Target, the Impact N-terminal domain-containing protein from Helicobacter: MLQLQKTSQGFYEVKGSKFLSFLTPIEEFETTLQTLRAEHPKAVHFVTATRIKEVQICESFSDDGEPKGSSGVPTLNVLRGENLINVGAVSVRYFGGTLLGVGGLVRAYTQAIQEAVKNAKDLGLLFPYEELIQWEISPSYALLNQVLYLCEKSKIKILHRDFLSSSVKLTLSANIANKESFEALCESEAILLC

Starting design, a 74-residue minibinder: MLTLFELYYVLGQSEKLADLYDEFMEENYPDLSGENLSDEEYEYVEDNFEEILEGFKEYLKENGAYEEFLEATQ

A model of the two together, with the target as the first chain:
């Protein structure tokens, strides 16, 4: 799964109709949509789709007055095909005076968002989604400095330290790969964690 | 087999198939072509989708595009 660092834009034009596309981090989606509605008062449609990773992948879309299924679903399908998560997409349409058929609409909305994705790739804005794991360890004070060093070496975040009488309880956070690397280093140094 | 939305997914992948669909609809269902479908007209398309899809498949065969359509549905 891939995530997006910052908003990317695309553009598509067919038969005089103009499609301005915006691919955003989900945190910026609602603000971006509100800004676009205010900045584009003459646009006829603001088509949207979102893909959010919670426990499961949650998806949404809106055709915003286009024929049902002609715009929101094509937009969502681009997000699916690119395996993008924690993103939103907005396409702003200006009518060009010539009606498109449903095939033409589906094609245009697909192309507009594909251009925003291409531009995101060209700018290096895509990065892996990594699920963070939290766990606790309780090293003795004798081992504390070595354990802290191995955390830094393995890119483990220390969220909390609880100083007990004979040990320190550390609350740690990392992805699975870094946790496994940390555990392997602890084993190779003969450090037993409880 | 295909739903209306699955057909639209296929149309998004091919300019040729999208154009042929719009031609087919204009020729065979002119009151349902274009962008200005009412809720009732859209409901008619959904309710009659099996017939429309079978007609579109025959249109694709007549235009030498059915193999391209099959590949796009995989």

The site includes a target loop spanning E66 to S70, a second loop around L99 to G101, and the helix that follows, from V102 through Q114. Target V73, N77 and R93 also take part. In the starting design, binder F5, Y8, Y9 and G12 meet the target from helix 1, A18 and D22 from helix 2, E35 from a loop and Y42 from helix 3.

All structures and binding effects here are predictions and may be mistaken. Each trial introduces one mutation into the incumbent, the best binder so far, and is judged against it.

## Trial 1: E35N

E35N is predicted to be harmful. Binder E35 forms a salt bridge with target R93, hydrogen-bonds to the backbone of target L100 and lies against L99, L100 and L105, although it also sits near the like charge of target E66. The variant cannot be placed reliably, so its contacts are unknown. Losing glutamate's reach and salt bridge probably costs more than relief from the repulsion returns.

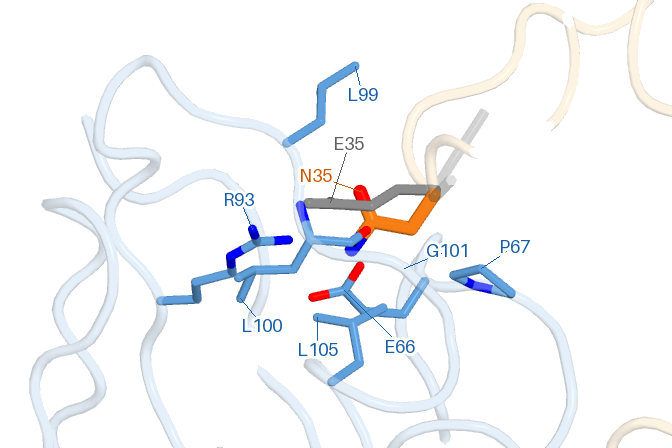
E35N near target E66, R93, L99, L100 and L105, with the old side chain in gray, the new in orange and target residues in blue. Throughout, dashed lines are the polar contacts of just the one model drawn; the text follows the consensus of the predictions, so the two can differ.

## Trial 2: D22V

The prediction for D22V is that it is very harmful. Binder D22 rests against target G101 and G103 and hydrogen-bonds to the backbone of V102, G103 and G104. These residues begin a helix, where exposed amide groups and a partial positive charge suit a carboxylate. A valine side chain cannot cap the helix in this way, which may explain why no dependable binding mode emerges.

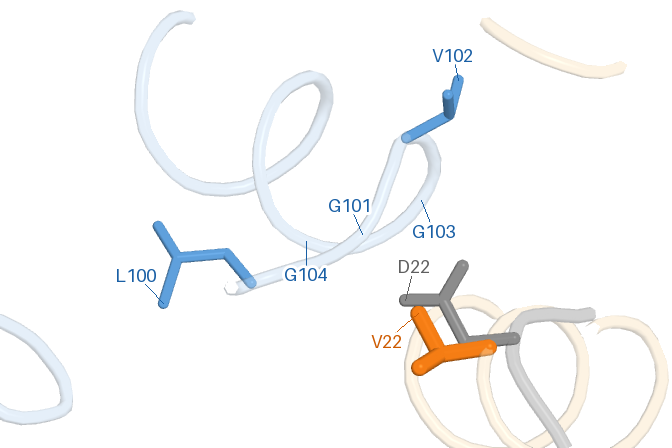
D22V beside target residues L100 to G104.

## Trial 3: D22N

D22N is expected to be harmful, though less so than valine. Asparagine keeps the contact with target G101 and the hydrogen bonds to V102 and G103, but bonds to the backbone of L100 in place of G104. Binder E35 also gains a hydrogen bond to the backbone of target G101. Since hydrogen bonding largely survives, the decline suggests that the negative charge itself matters at this helix end.

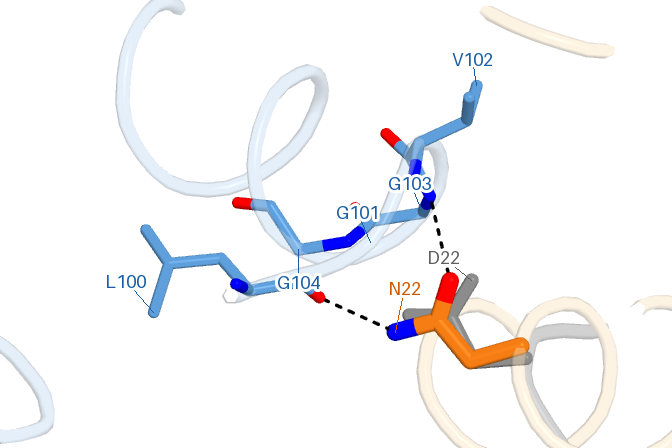
D22N with target L100, G101, V102, G103 and G104.

## Trial 4: E15Y

E15Y is predicted to be harmless but of no clear benefit, and it is not retained. Binder E15, in helix 2, only grazes target R107. The tyrosine lies against target Y12 and R107 and hydrogen-bonds to target Q111. The contacts do not explain why these additions leave the outcome about the same.

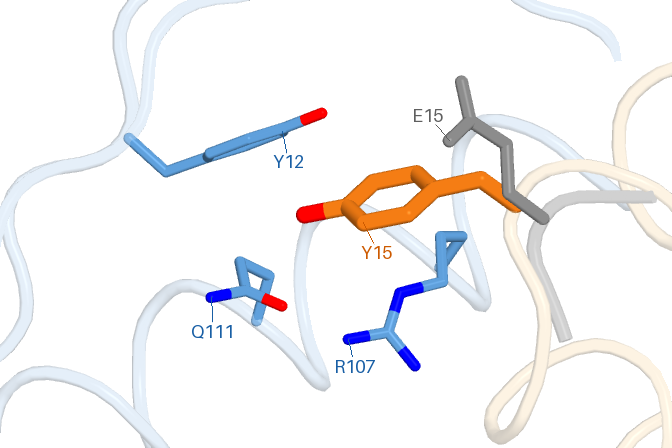
E15Y alongside target Y12, R107 and Q111.

## Trial 5: Y8H

A harmful effect is predicted for Y8H. The ring of binder Y8 spans two parts of the target, touching loop residue G69 and helix residues V102 and V106. The histidine variant has no trustworthy placement. Its smaller, more polar ring is presumably a poorer partner for the two valines.

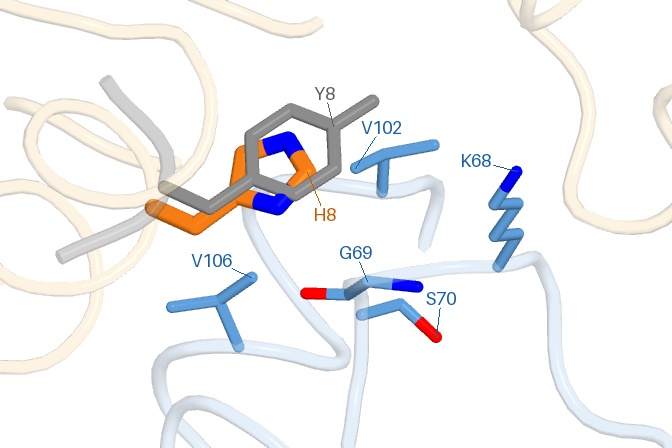
Y8H among target G69, V102 and V106.

## Trial 6: Y8W

Y8W is also predicted to be harmful. Tryptophan keeps contact with target V102 and V106, reaches V73 and hydrogen-bonds to the G69 backbone. Elsewhere, binder G12 and Q13 gain hydrogen bonds to target Q111 and Q114, respectively, and binder Y42 meets target G69. However, binder F5 loses target G69 and binder Y9 loses target N77. The larger ring may shift helix 1 into a less favorable seating.

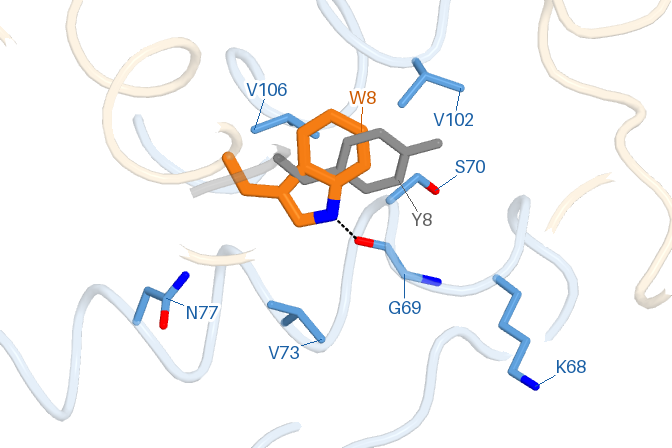
Y8W with target G69, V73, N77, V102 and V106.

## Trial 7: D22I

D22I is computed to be severely harmful, and the variant's position on the target is uncertain. Like valine, isoleucine is nonpolar and β-branched, with no side-chain atom able to replace aspartate's hydrogen bonds to target V102, G103 and G104. The three substitutions together suggest that removing the charge is costly and that removing hydrogen bonding as well is much more so.

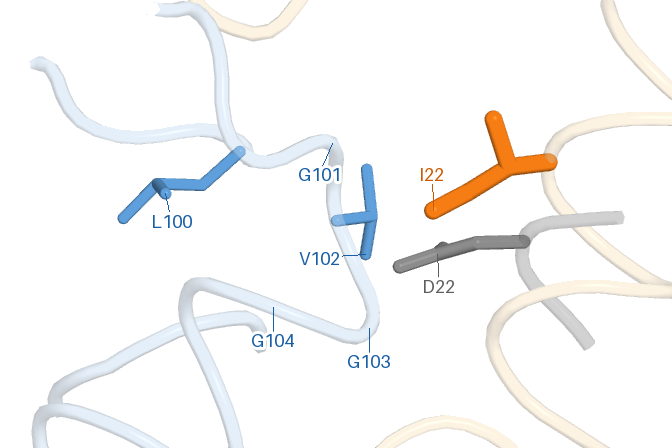
D22I next to the target segment from L100 to G104.

## Trial 8: Y42F

Y42F is predicted to be helpful, and the variant becomes the incumbent. Binder Y42 leans on target K68 and hydrogen-bonds to its backbone. Phenylalanine preserves the packing without that bond, while binder Q13 gains a backbone hydrogen bond to target R107. The ring appears sufficient here, perhaps because the hydroxyl's bond does not repay the cost of taking it out of water.

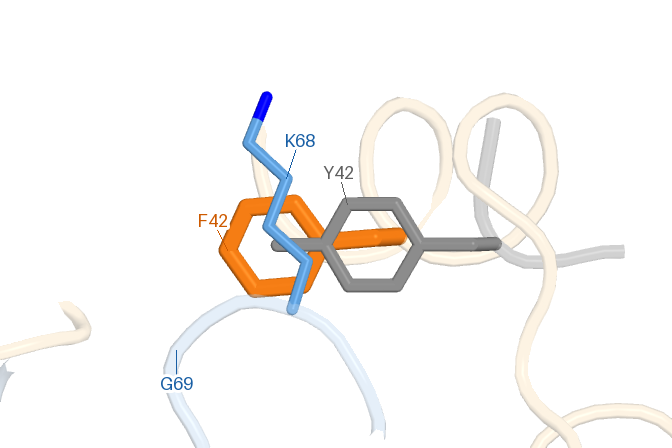
Y42F beside target K68 and G69.

## Trial 9: G12Y

On the Y42F incumbent, G12Y is predicted to be very harmful. The backbone of binder G12 hydrogen-bonds to target R107 and Q111 in this incumbent, whereas the variant yields no reliable complex. Glycine probably lets helix 1 approach the target helix more closely than a bulky ring allows.

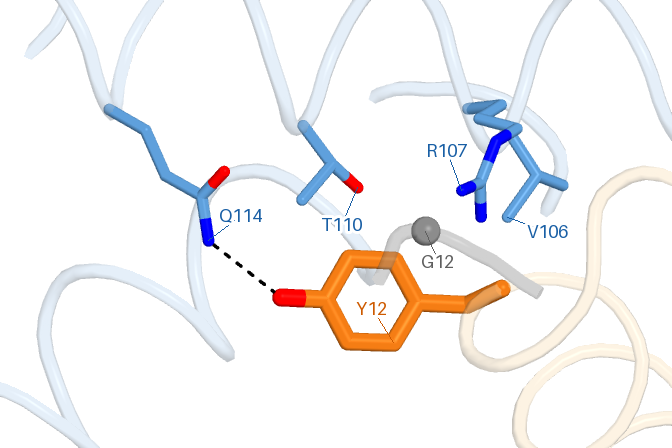
G12Y with target V106, R107, T110 and Q114.

## Trial 10: F5L

The predicted effect of F5L is helpful, and it joins Y42F in the incumbent. Binder F5 sits against target G69 and V73, while leucine makes only slight contact with G69. Meanwhile, binder loop residue L37 comes to rest on target P67. The smaller side chain may let the binder settle differently, since the reduced contact at position 5 does not itself explain the gain.

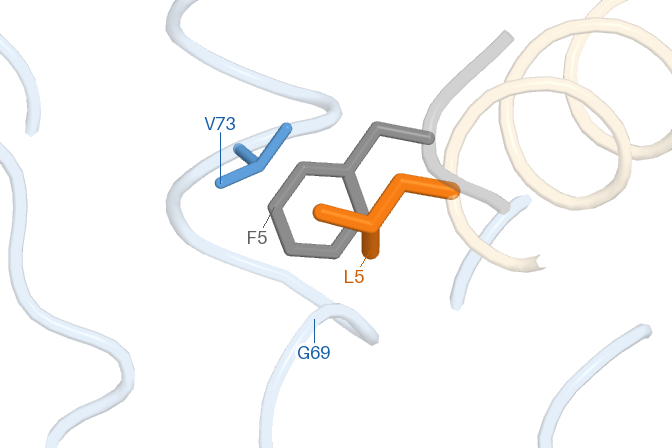
F5L near target G69 and V73.

## Trial 11: L37T

L37T is expected to be harmful. The contact between binder L37 and target P67 dwindles to a light touch with threonine. A shorter, more polar side chain likely covers the nonpolar proline ring less well, which suggests that this loop contact is useful.

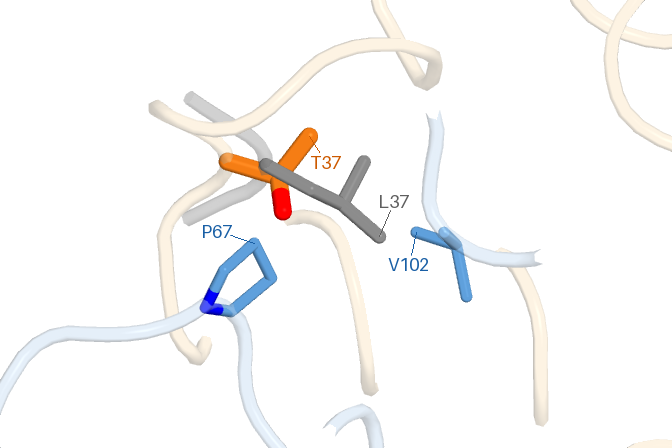
L37T with target P67 and V102.

## Trial 12: Y9P

Y9P comes out as harmful in the prediction. Binder Y9 lies against target N77, which proline scarcely reaches. A new backbone hydrogen bond from binder G12 to target Q111 and a contact between binder A18 and target R107 do not compensate. Proline also lacks the amide hydrogen used in helical hydrogen bonding, so it may disturb helix 1.

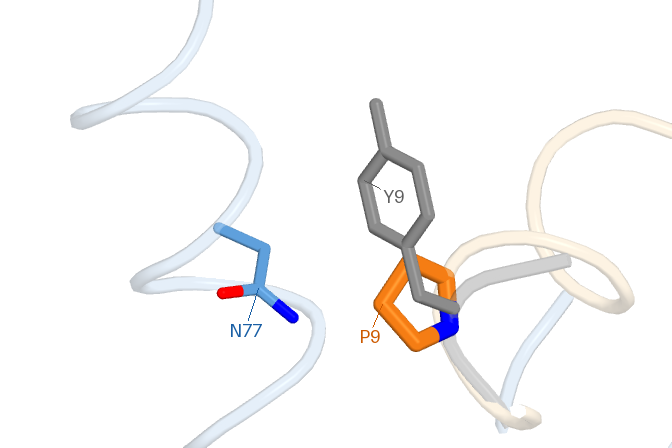
Y9P beside target N77.

## Trial 13: G12L

G12L is predicted to be strongly harmful. In the incumbent, the backbone of binder G12 hydrogen-bonds to target R107; with leucine, the arrangement of the two chains is unresolved. Leucine ordinarily favors helices more than glycine does, so crowding at the interface is a likelier cause than poor helix formation.

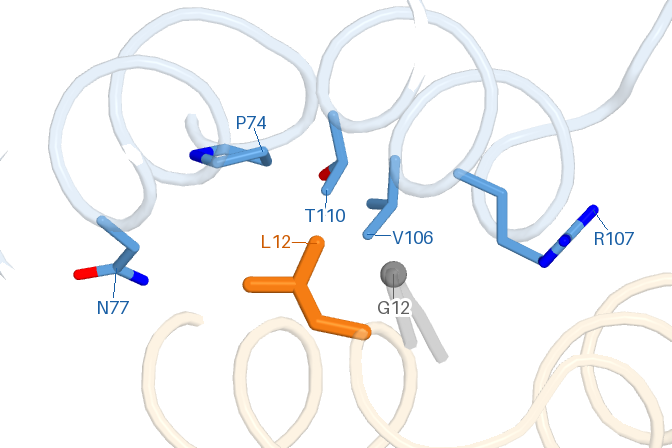
G12L among target P74, N77, V106, R107 and T110.

## Trial 14: G12Y

Repeated on the F5L/Y42F incumbent, G12Y is again predicted to be very harmful. No credible complex is obtained, so the fate of the backbone hydrogen bond to target R107 is unknown. Any adjustment that accompanies F5L apparently opens no room for a large side chain at binder position 12.

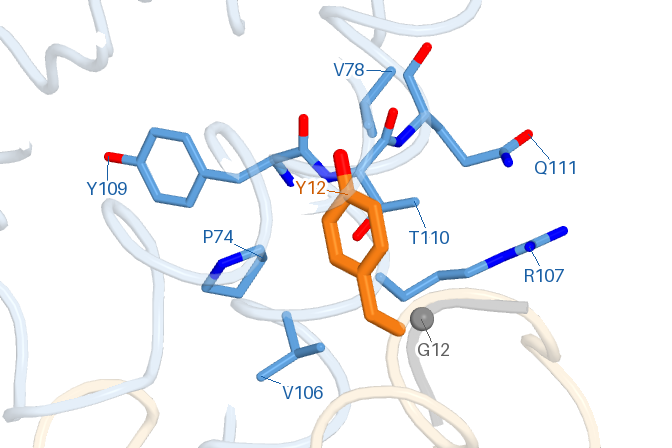
G12Y laid onto the earlier design's pose, with target P74, V78, V106, R107, Y109, T110 and Q111.

## Trial 15: Y8L

For Y8L, the predicted effect is highly harmful. Leucine still meets target G69 and V106 but loses V102, and binder L37 loses its packing against target P67. Hydrophobicity alone thus seems insufficient. Taken with histidine and tryptophan, the result suggests that tyrosine's length and flat shape best fit the space between the target loop and helix.

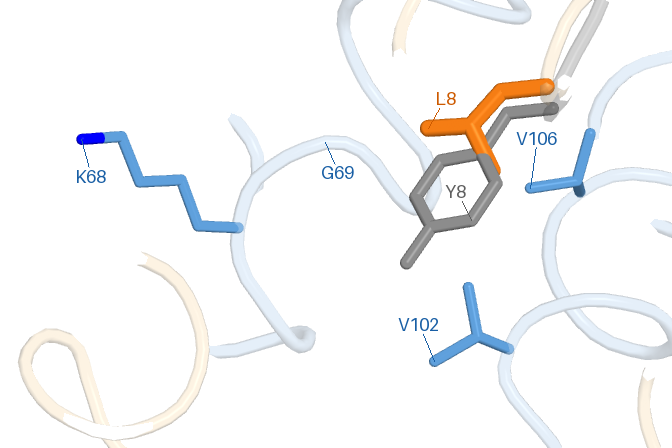
Y8L with target K68, G69, V102 and V106.

## Trial 16: Q13Y

Q13Y is predicted to be helpful and is carried forward. Binder Q13, in helix 1, makes a backbone hydrogen bond to target R107. Tyrosine instead lies along target T110 and Q114, one turn apart on the same helical face. Its broad ring plausibly covers their nonpolar portions and extends the interface along the helix.

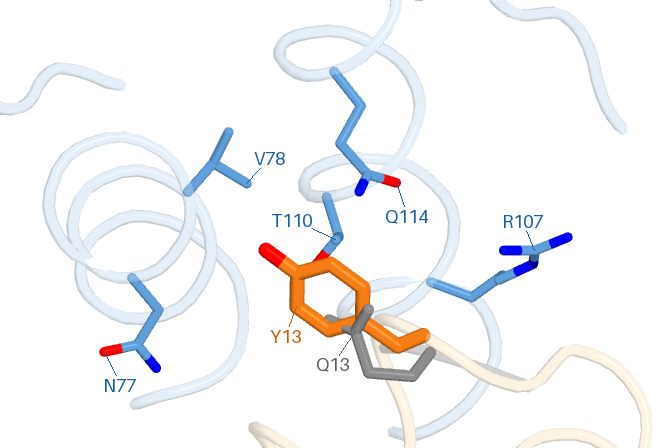
Q13Y near target R107, T110 and Q114.

## The final design and the target's preferences

The best design overall is F5L/Q13Y/Y42F. It is predicted to be far better than the starting design, and its interface is modelled with confidence.

Final sequence: MLTLLELYYVLGYSEKLADLYDEFMEENYPDLSGENLSDEEFEYVEDNFEEILEGFKEYLKENGAYEEFLEATQ

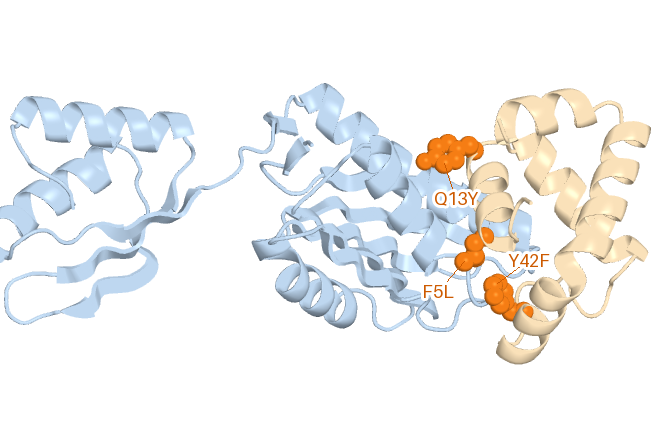
The final complex, with the target in pale blue, the binder in pale orange and the F5L/Q13Y/Y42F side chains as orange spheres.

The predictions favor two acidic anchors on the binder: D22 to cap the target helix at V102 to G104, and E35 to pair with target R93 and bond to the L100 backbone. Asparagine falls short at both positions, and branched nonpolar residues at position 22 are especially unfavorable.

In binder helix 1, they favor tyrosine at position 8 across target G69, V102 and V106, glycine at 12 for close approach, and tyrosine at 13 along target T110 and Q114. Histidine, tryptophan and particularly leucine at 8 are best avoided, as are bulky residues at 12 and proline in place of Y9.

Around this core, the predictions prefer leucine to phenylalanine at binder position 5, leucine to threonine at 37 against target P67, and phenylalanine to tyrosine at 42 against target K68. Added contacts do not reliably improve predicted binding, which appears to depend more on matching charge and side-chain size to each part of the site.